Student: The target is the exported zinc metalloprotease YfgC from Enterobacteriaceae: MLQLNLANAYLQGGQPQEAANILNRYTFNNKDDSNGWDLLAQAEAALNNRDQELAARAEGYALAGRLDQAISLLSSASSQVKLGSLQQARYDARIDQLRQLQERFKPYTKM

The starting binder is a nanobody: QWQLVESGGGLVQAGGSLRLSCTASGFLDEDTVTGWYRQTAGNEREWVAFISYSGITKYADSVKGRFTISRDNAKNTVYLQMNSLKPEDTAVYYCAAADFFAYSESWGQGTPVTVSS

Predicted starting complex, target first:
Amino acid sequence: MLQLNLANAYLQGGQPQEAANILNRYTFNNKDDSNGWDLLAQAEAALNNRDQELAARAEGYALAGRLDQAISLLSSASSQVKLGSLQQARYDARIDQLRQLQERFKPYTKM
Amino acid sequence: QWQLVESGGGLVQAGGSLRLSCTASGFLDEDTVTGWYRQTAGNEREWVAFISYSGITKYADSVKGRFTISRDNAKNTVYLQMNSLKPEDTAVYYCAAADFFAYSESWGQGTPVTVSS
Repeated sequence: MLQLNLANAYLQGGQPQEAANILNRYTFNNKDDSNGWDLLAQAEAALNNRDQELAARAEGYALAGRLDQAISLLSSASSQVKLGSLQQARYDARIDQLRQLQERFKPYTKM
Repeated sequence: QWQLVESGGGLVQAGGSLRLSCTASGFLDEDTVTGWYRQTAGNEREWVAFISYSGITKYADSVKGRFTISRDNAKNTVYLQMNSLKPEDTAVYYCAAADFFAYSESWGQGTPVTVSS
């Protein structure tokens, strides 16, 4: 909570890199807090880091249960980074994880 | 966050096989991705393969059909089975891991592979 307030102050003060540094640590430790992901997306947008902005927005959609939208944003993030990079592997693996969550719901609805 | 240790490299004749292993000191959970890269002197590291926790794999075109990446979650280990080896596969092979959410990534120290004609 104090970290979110400090990160927001950095964003308002035109220091998005400092905000992103705080928010990357915050979201790692608070994966279920959509406010952290929203602020991280804002910080990455201000840094013109489009793939990281899209990935942060995707996590917000995943928390809301909108797995199709989260996957779409991560696919866009993956297409913007170097083929075979570890960053692309991160986005593709998260897409895989979210698709598996979608499959878990299918057995309950096919009965 | 992880310490990664590669093993299994060595000298092999063209057409032969090697199996590389990468064992992590930390737990490789569902939030991680692991891959193999290789590097020759004077060049940047080249992607070889990656595998997700659930077992989804991808390969570079240069190794498709010859290399297989796999994992044993109980042993916290990722493997690269390299078949039909060519002199062009000579490189130092590195294991890498990243968390979907973590800011950082981890790399092993590398294991050299030499394929002789």

Where do they meet?

Tutor: Mostly along the target helix running through Leu86, Arg90 and Gln97, and the loop before it. The nanobody's framework surrounds target Leu86, its CDR1 and CDR2 loops lie along the helix, and CDR3 reaches across target Arg90 toward Phe28 and Trp37. Numbering is sequential along each chain and follows no antibody scheme. All structures and binding outcomes here come from computation, not measurement.

Student: What happens with leucine in place of Glu30 in CDR1 and tyrosine in place of Lys58 in CDR2?

Tutor: The pair is predicted to impair binding severely, so the starting design remains the incumbent, our best so far. There, Glu30 makes a backbone hydrogen bond to target Gln97, and Lys58 forms a salt bridge with target Asp92. The mutant cannot be placed reliably. Losing that charge pair may matter, but neither replacement can be blamed alone.

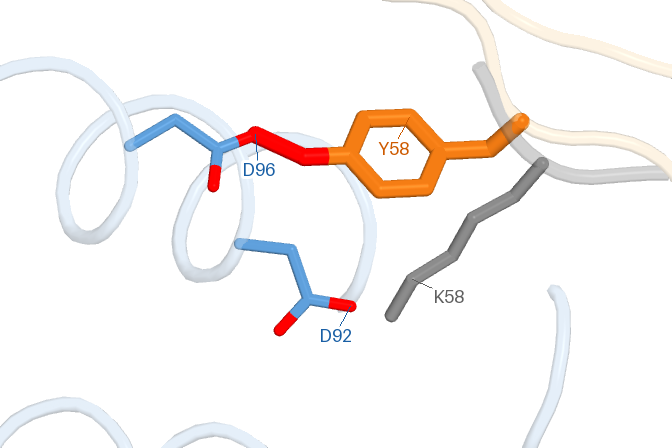
Tyrosine in place of Lys58 near target Asp92 and Asp96, with the old side chain gray, the new one orange and target residues blue. Here and below, any dashes link polar atoms that lie close in one sampled model; a bond that most other predictions lack is treated as absent in the text.

Student: And glutamine in place of Ala98, in CDR3?

Tutor: That is predicted to impair binding. Alanine rests against target Leu86. Glutamine keeps this contact and adds hydrogen bonds to target Arg90 and the Leu86 backbone. However, binder Tyr37 loses its bonds to the backbone of target Gly84 and Leu86, and binder Val33 leaves target Ala89. The longer side chain seems to displace useful neighbours.

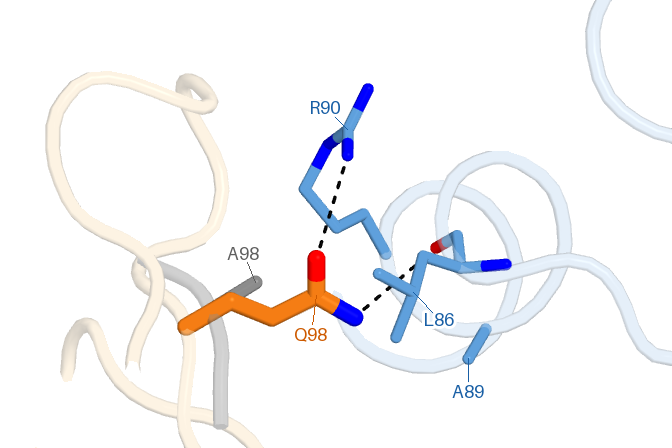
Glutamine in place of Ala98, with target Leu86, Ala89 and Arg90.

Student: How does aspartate in place of Phe100, also in CDR3, fare?

Tutor: It is predicted to impair binding greatly. Phenylalanine lies against target Ala93, Arg94 and Gln97 while its backbone bonds to Arg90. With aspartate, no dependable arrangement emerges, so I can only suggest that partly burying a charge here is costly.

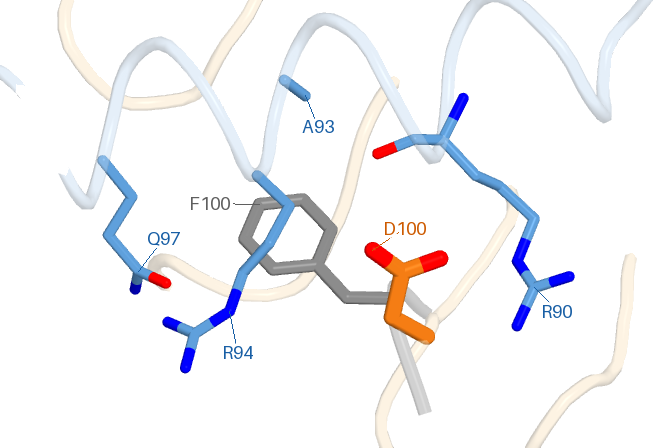
Aspartate in place of Phe100, overlaid on the earlier design's pose beside target Arg90, Ala93, Arg94 and Gln97.

Student: What about threonine in place of Tyr103, further along that loop?

Tutor: This replacement is predicted to improve binding, and the mutant becomes the incumbent. Tyrosine only grazes target Asn24, whereas threonine settles against it. A compact side chain probably fits this edge of the site more easily than a large ring.

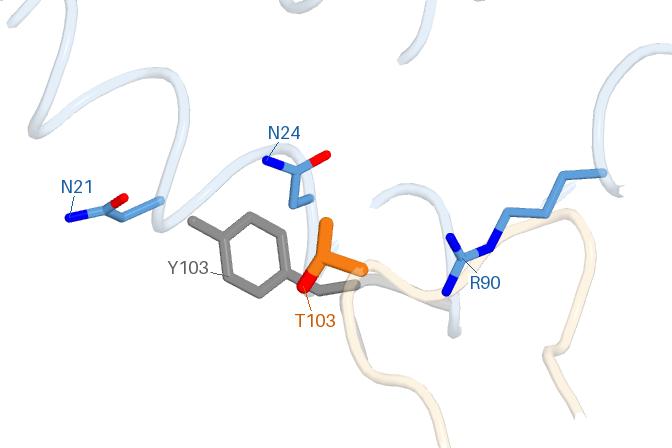
Threonine in place of Tyr103, with target Asn21, Asn24 and Arg90.

Student: Suppose CDR2 has glycine in place of Ser54 and arginine in place of Lys58?

Tutor: Predicted binding is essentially unchanged, and neither is kept. Glycine gives up serine's hydrogen bond to target Gln100. Arginine preserves the salt bridge to target Asp92 and adds one to Asp96, but comes close to the like charge of target Arg99. Gains and losses may cancel, or each may be small.

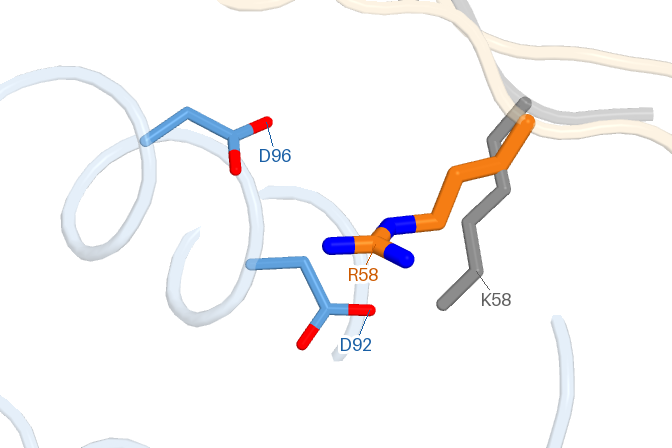
Arginine in place of Lys58, with target Asp92 and Asp96.

Student: And leucine in place of Ser54, by itself?

Tutor: It is predicted to leave binding about the same, so serine stays. Leucine trades the hydrogen bond for packing against target Asp96 and Gln100, which suggests that this bond is replaceable.

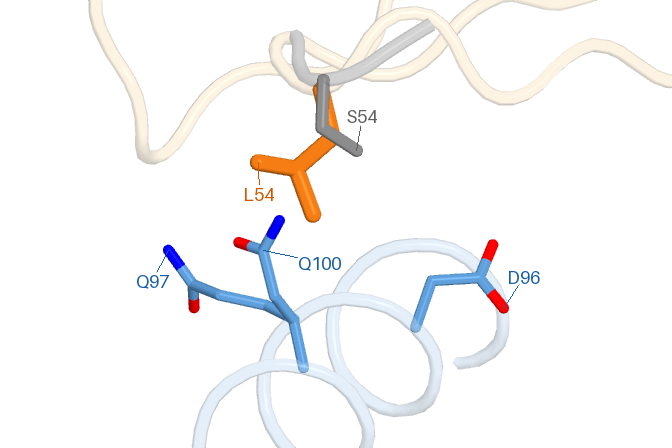
Leucine in place of Ser54, with target Asp96, Gln97 and Gln100.

Student: What does tryptophan in place of Ala102 do in CDR3?

Tutor: It is predicted to impair binding sharply. Alanine touches target Phe28 and bonds through its backbone to Arg90. Tryptophan keeps both contacts and reaches target Asn24 and Arg25, while binder Val33 gains contact with target Arg90. But binder Thr103 loses its hold on target Asn24. Crowding by the big ring is plausible, though the contacts hardly explain so large a drop.

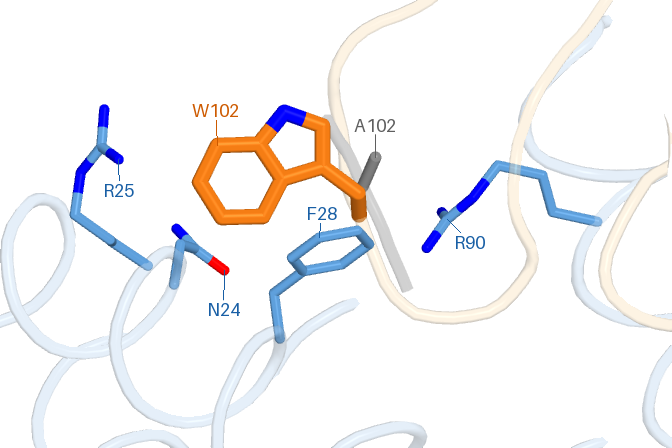
Tryptophan in place of Ala102, with target Asn24, Arg25, Phe28 and Arg90.

Student: How about proline in place of Ser104, in the same loop?

Tutor: Proline is predicted to impair binding severely. In the incumbent, the Ser104 backbone hydrogen-bonds to target Arg90, but the mutant's placement is uncertain. Proline restricts backbone angles and has no amide hydrogen, so it may disrupt the loop shape that holds this arginine.

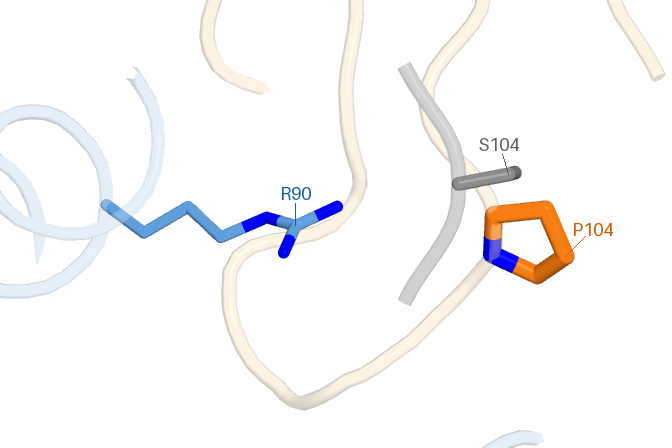
Proline in place of Ser104, with target Arg90.

Student: Back at position 100, what comes of valine in place of Phe100?

Tutor: Valine is predicted to improve binding, and it joins Thr103 in the incumbent. The ring spans target Ala93, Arg94 and Gln97, while valine packs only against Arg94, and binder Phe101 also loses contact with target Glu59. Those losses do not explain the gain. Perhaps a small branched residue suits the loop while staying nonpolar, unlike aspartate.

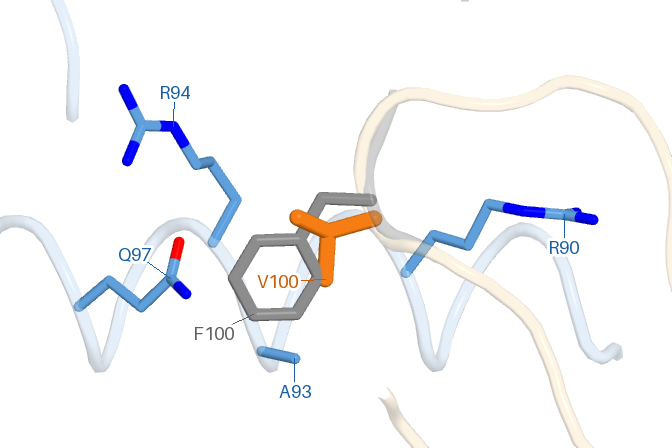
Valine in place of Phe100, with target Arg90, Ala93, Arg94 and Gln97.

Student: And leucine in place of Asp31, in CDR1?

Tutor: This one is predicted to impair binding. Aspartate hydrogen-bonds to target Gln97, and leucine can only lean against it. Elsewhere, binder Phe101 regains target Glu59, but binder Ala102 leaves target Phe28. The glutamine's amide appears to prefer a polar partner.

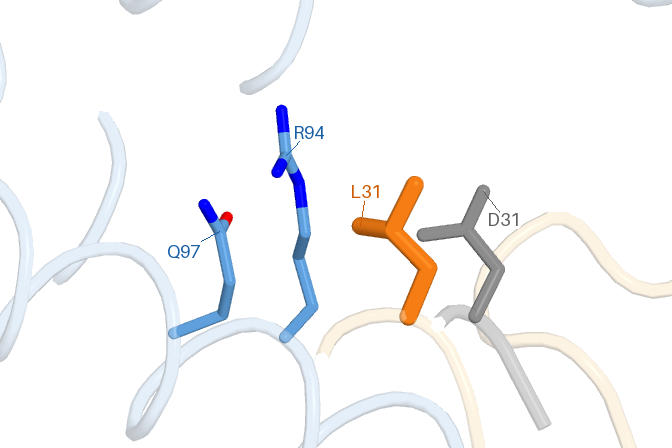
Leucine in place of Asp31, with target Arg94 and Gln97.

Student: What is the effect of valine in place of Asp99, in CDR3?

Tutor: It is predicted to impair binding. Both residues make the same backbone hydrogen bond to target Arg90, so the contacts offer no explanation. Aspartate might support the loop's shape or complement the positive charges on this part of the target.

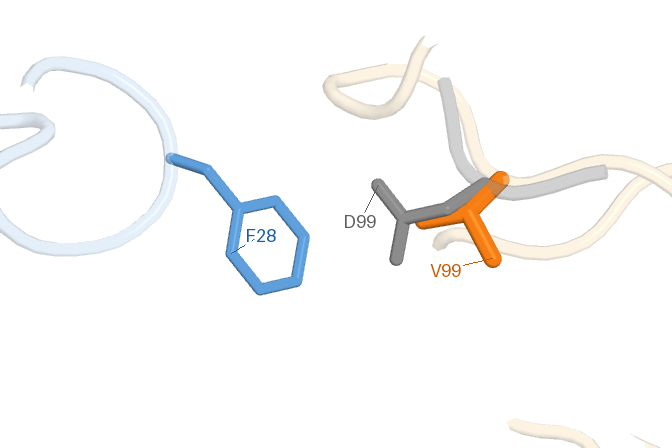
Valine in place of Asp99, with target Phe28.

Student: Returning to CDR1, what about asparagine in place of Asp31?

Tutor: Binding is predicted to hold steady, and the incumbent stands. Asparagine keeps the hydrogen bond to target Gln97, and binder Val100 picks up target Ala93. Set beside the leucine mutant, this suggests that hydrogen bonding matters more here than charge.

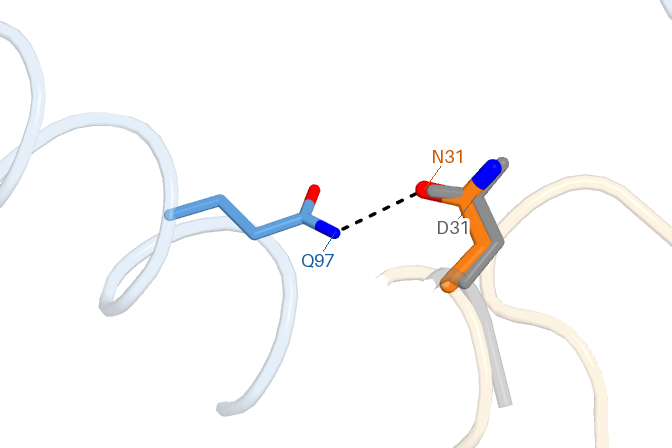
Asparagine in place of Asp31, with target Gln97.

Student: What follows from asparagine in place of Ser52 in CDR2, with aspartate in place of Glu105 in CDR3?

Tutor: Together they are predicted to improve binding, and both enter the incumbent. Serine has no consistent partner, whereas asparagine reaches target Asp96 with a hydrogen bond. Aspartate, like the longer glutamate, touches target Leu86 and forms a salt bridge with Arg90. The new bond is a tempting explanation, but the two contributions cannot be separated.

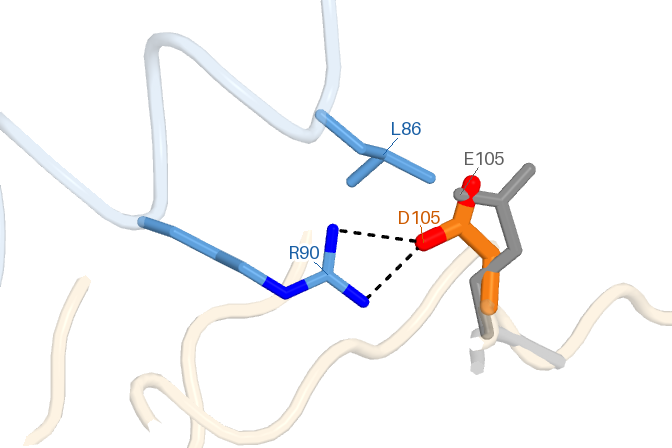
Aspartate in place of Glu105, with target Leu86 and Arg90.

Student: And valine in place of Phe101, in CDR3?

Tutor: That replacement is predicted to impair binding greatly. The ring sits among target Phe28, Lys31, Trp37 and Arg94. Valine loses Phe28 but adds target Glu59 and a backbone bond to Arg90. Other contacts appear, including a salt bridge from binder Asp99 to target Lys31. However, binder Tyr37 stops packing against target Leu86, binder Thr103 leaves target Asn24, and binder Ser104 loses its bond to target Arg90. Such widespread shifts suggest that the ring seats the whole loop.

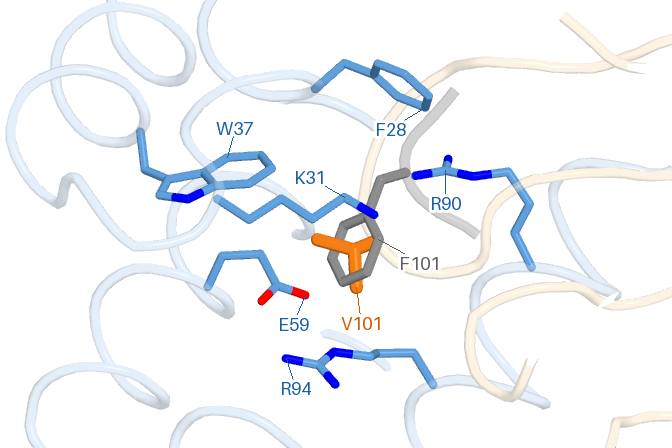
Valine in place of Phe101, with target Phe28, Lys31, Trp37, Glu59, Arg90 and Arg94.

Student: How does asparagine in place of Ile56, in CDR2, compare?

Tutor: It makes no appreciable difference to predicted binding, so isoleucine stays. Packing against target Asp96 gives way to a hydrogen bond with the same residue, apparently an even trade.

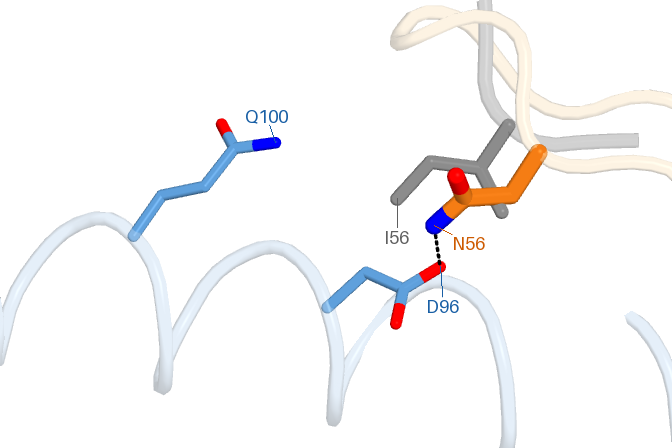
Asparagine in place of Ile56, with target Asp96 and Gln100.

Student: What about threonine in place of Asp31 and tyrosine in place of Phe101?

Tutor: The combination is predicted to impair binding. Threonine only brushes target Gln97, losing aspartate's hydrogen bond. Tyrosine keeps the ring's contacts and adds a hydrogen bond to target Arg94, but binder Val100 loses its packing against that arginine. Either replacement, or both, could be responsible.

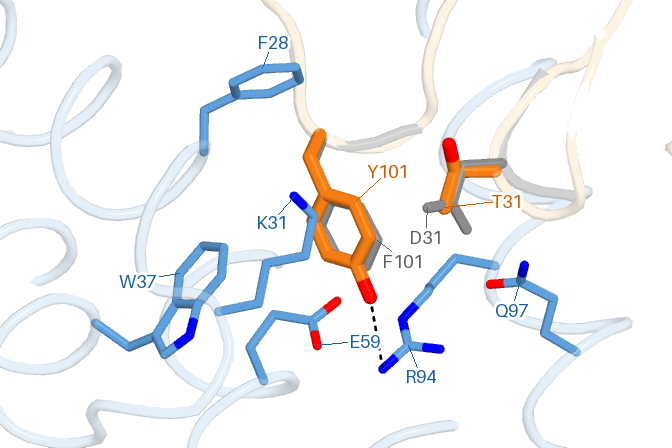
Tyrosine in place of Phe101 and threonine in place of Asp31, with target Phe28, Lys31, Trp37, Arg94 and Gln97.

Student: And aspartate in place of Thr103, in CDR3?

Tutor: Aspartate is predicted to impair binding. It gives up threonine's contact with target Asn24 and scarcely reaches Arg90, while binder Phe101 loses target Trp37. Small size alone seems insufficient here, and threonine's methyl group or neutrality may matter.

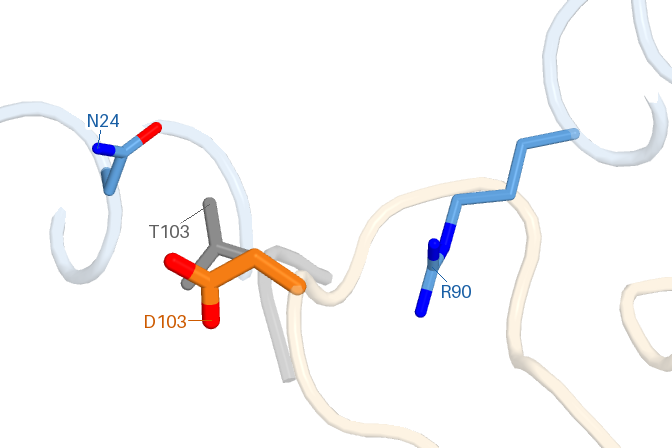
Aspartate in place of Thr103, with target Asn24 and Arg90.

Student: Which design is best overall?

Tutor: The incumbent carrying Asn52, Val100, Thr103 and Asp105. Together these replacements are predicted to improve binding greatly over the start, and the interface is modelled with confidence. Its sequence is: QWQLVESGGGLVQAGGSLRLSCTASGFLDEDTVTGWYRQTAGNEREWVAFINYSGITKYADSVKGRFTISRDNAKNTVYLQMNSLKPEDTAVYYCAAADVFATSDSWGQGTPVTVSS

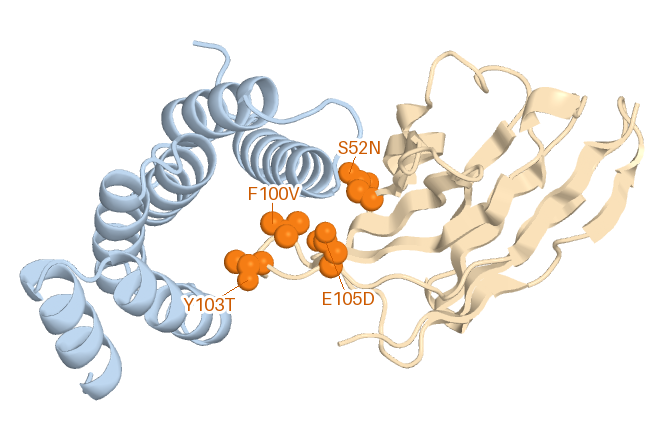
The final complex, with the target pale blue, the binder pale orange and the side chains that differ from the start as orange spheres.

Student: So what does this target want from a binder?

Tutor: The predictions favor a CDR3 that holds target Arg90 through the backbone of binder positions 99, 102 and 104, with an acidic side chain at 105. They favor an aromatic ring at 101 beside target Phe28 and Trp37, surrounded by compact residues: alanine at 98 and 102, aspartate at 99, valine at 100 and threonine at 103.

Outside that loop, they favor a hydrogen-bonding aspartate or asparagine at 31, facing target Gln97. Asn52, facing target Asp96, is supported only together with Asp105. The best design also keeps a positive charge at 58 for target Asp92, and Tyr37, Phe50 and Trp107 around target Leu86, though no mutant tests those aromatic residues. Binder positions 54 and 56 appear tolerant.

The predictions argue against extra bulk at 98 or 102, aspartate at 100 or 103, valine at 99 or 101, leucine at 31 and proline at 104. They also warn against buying a new contact at the expense of those its neighbours already make.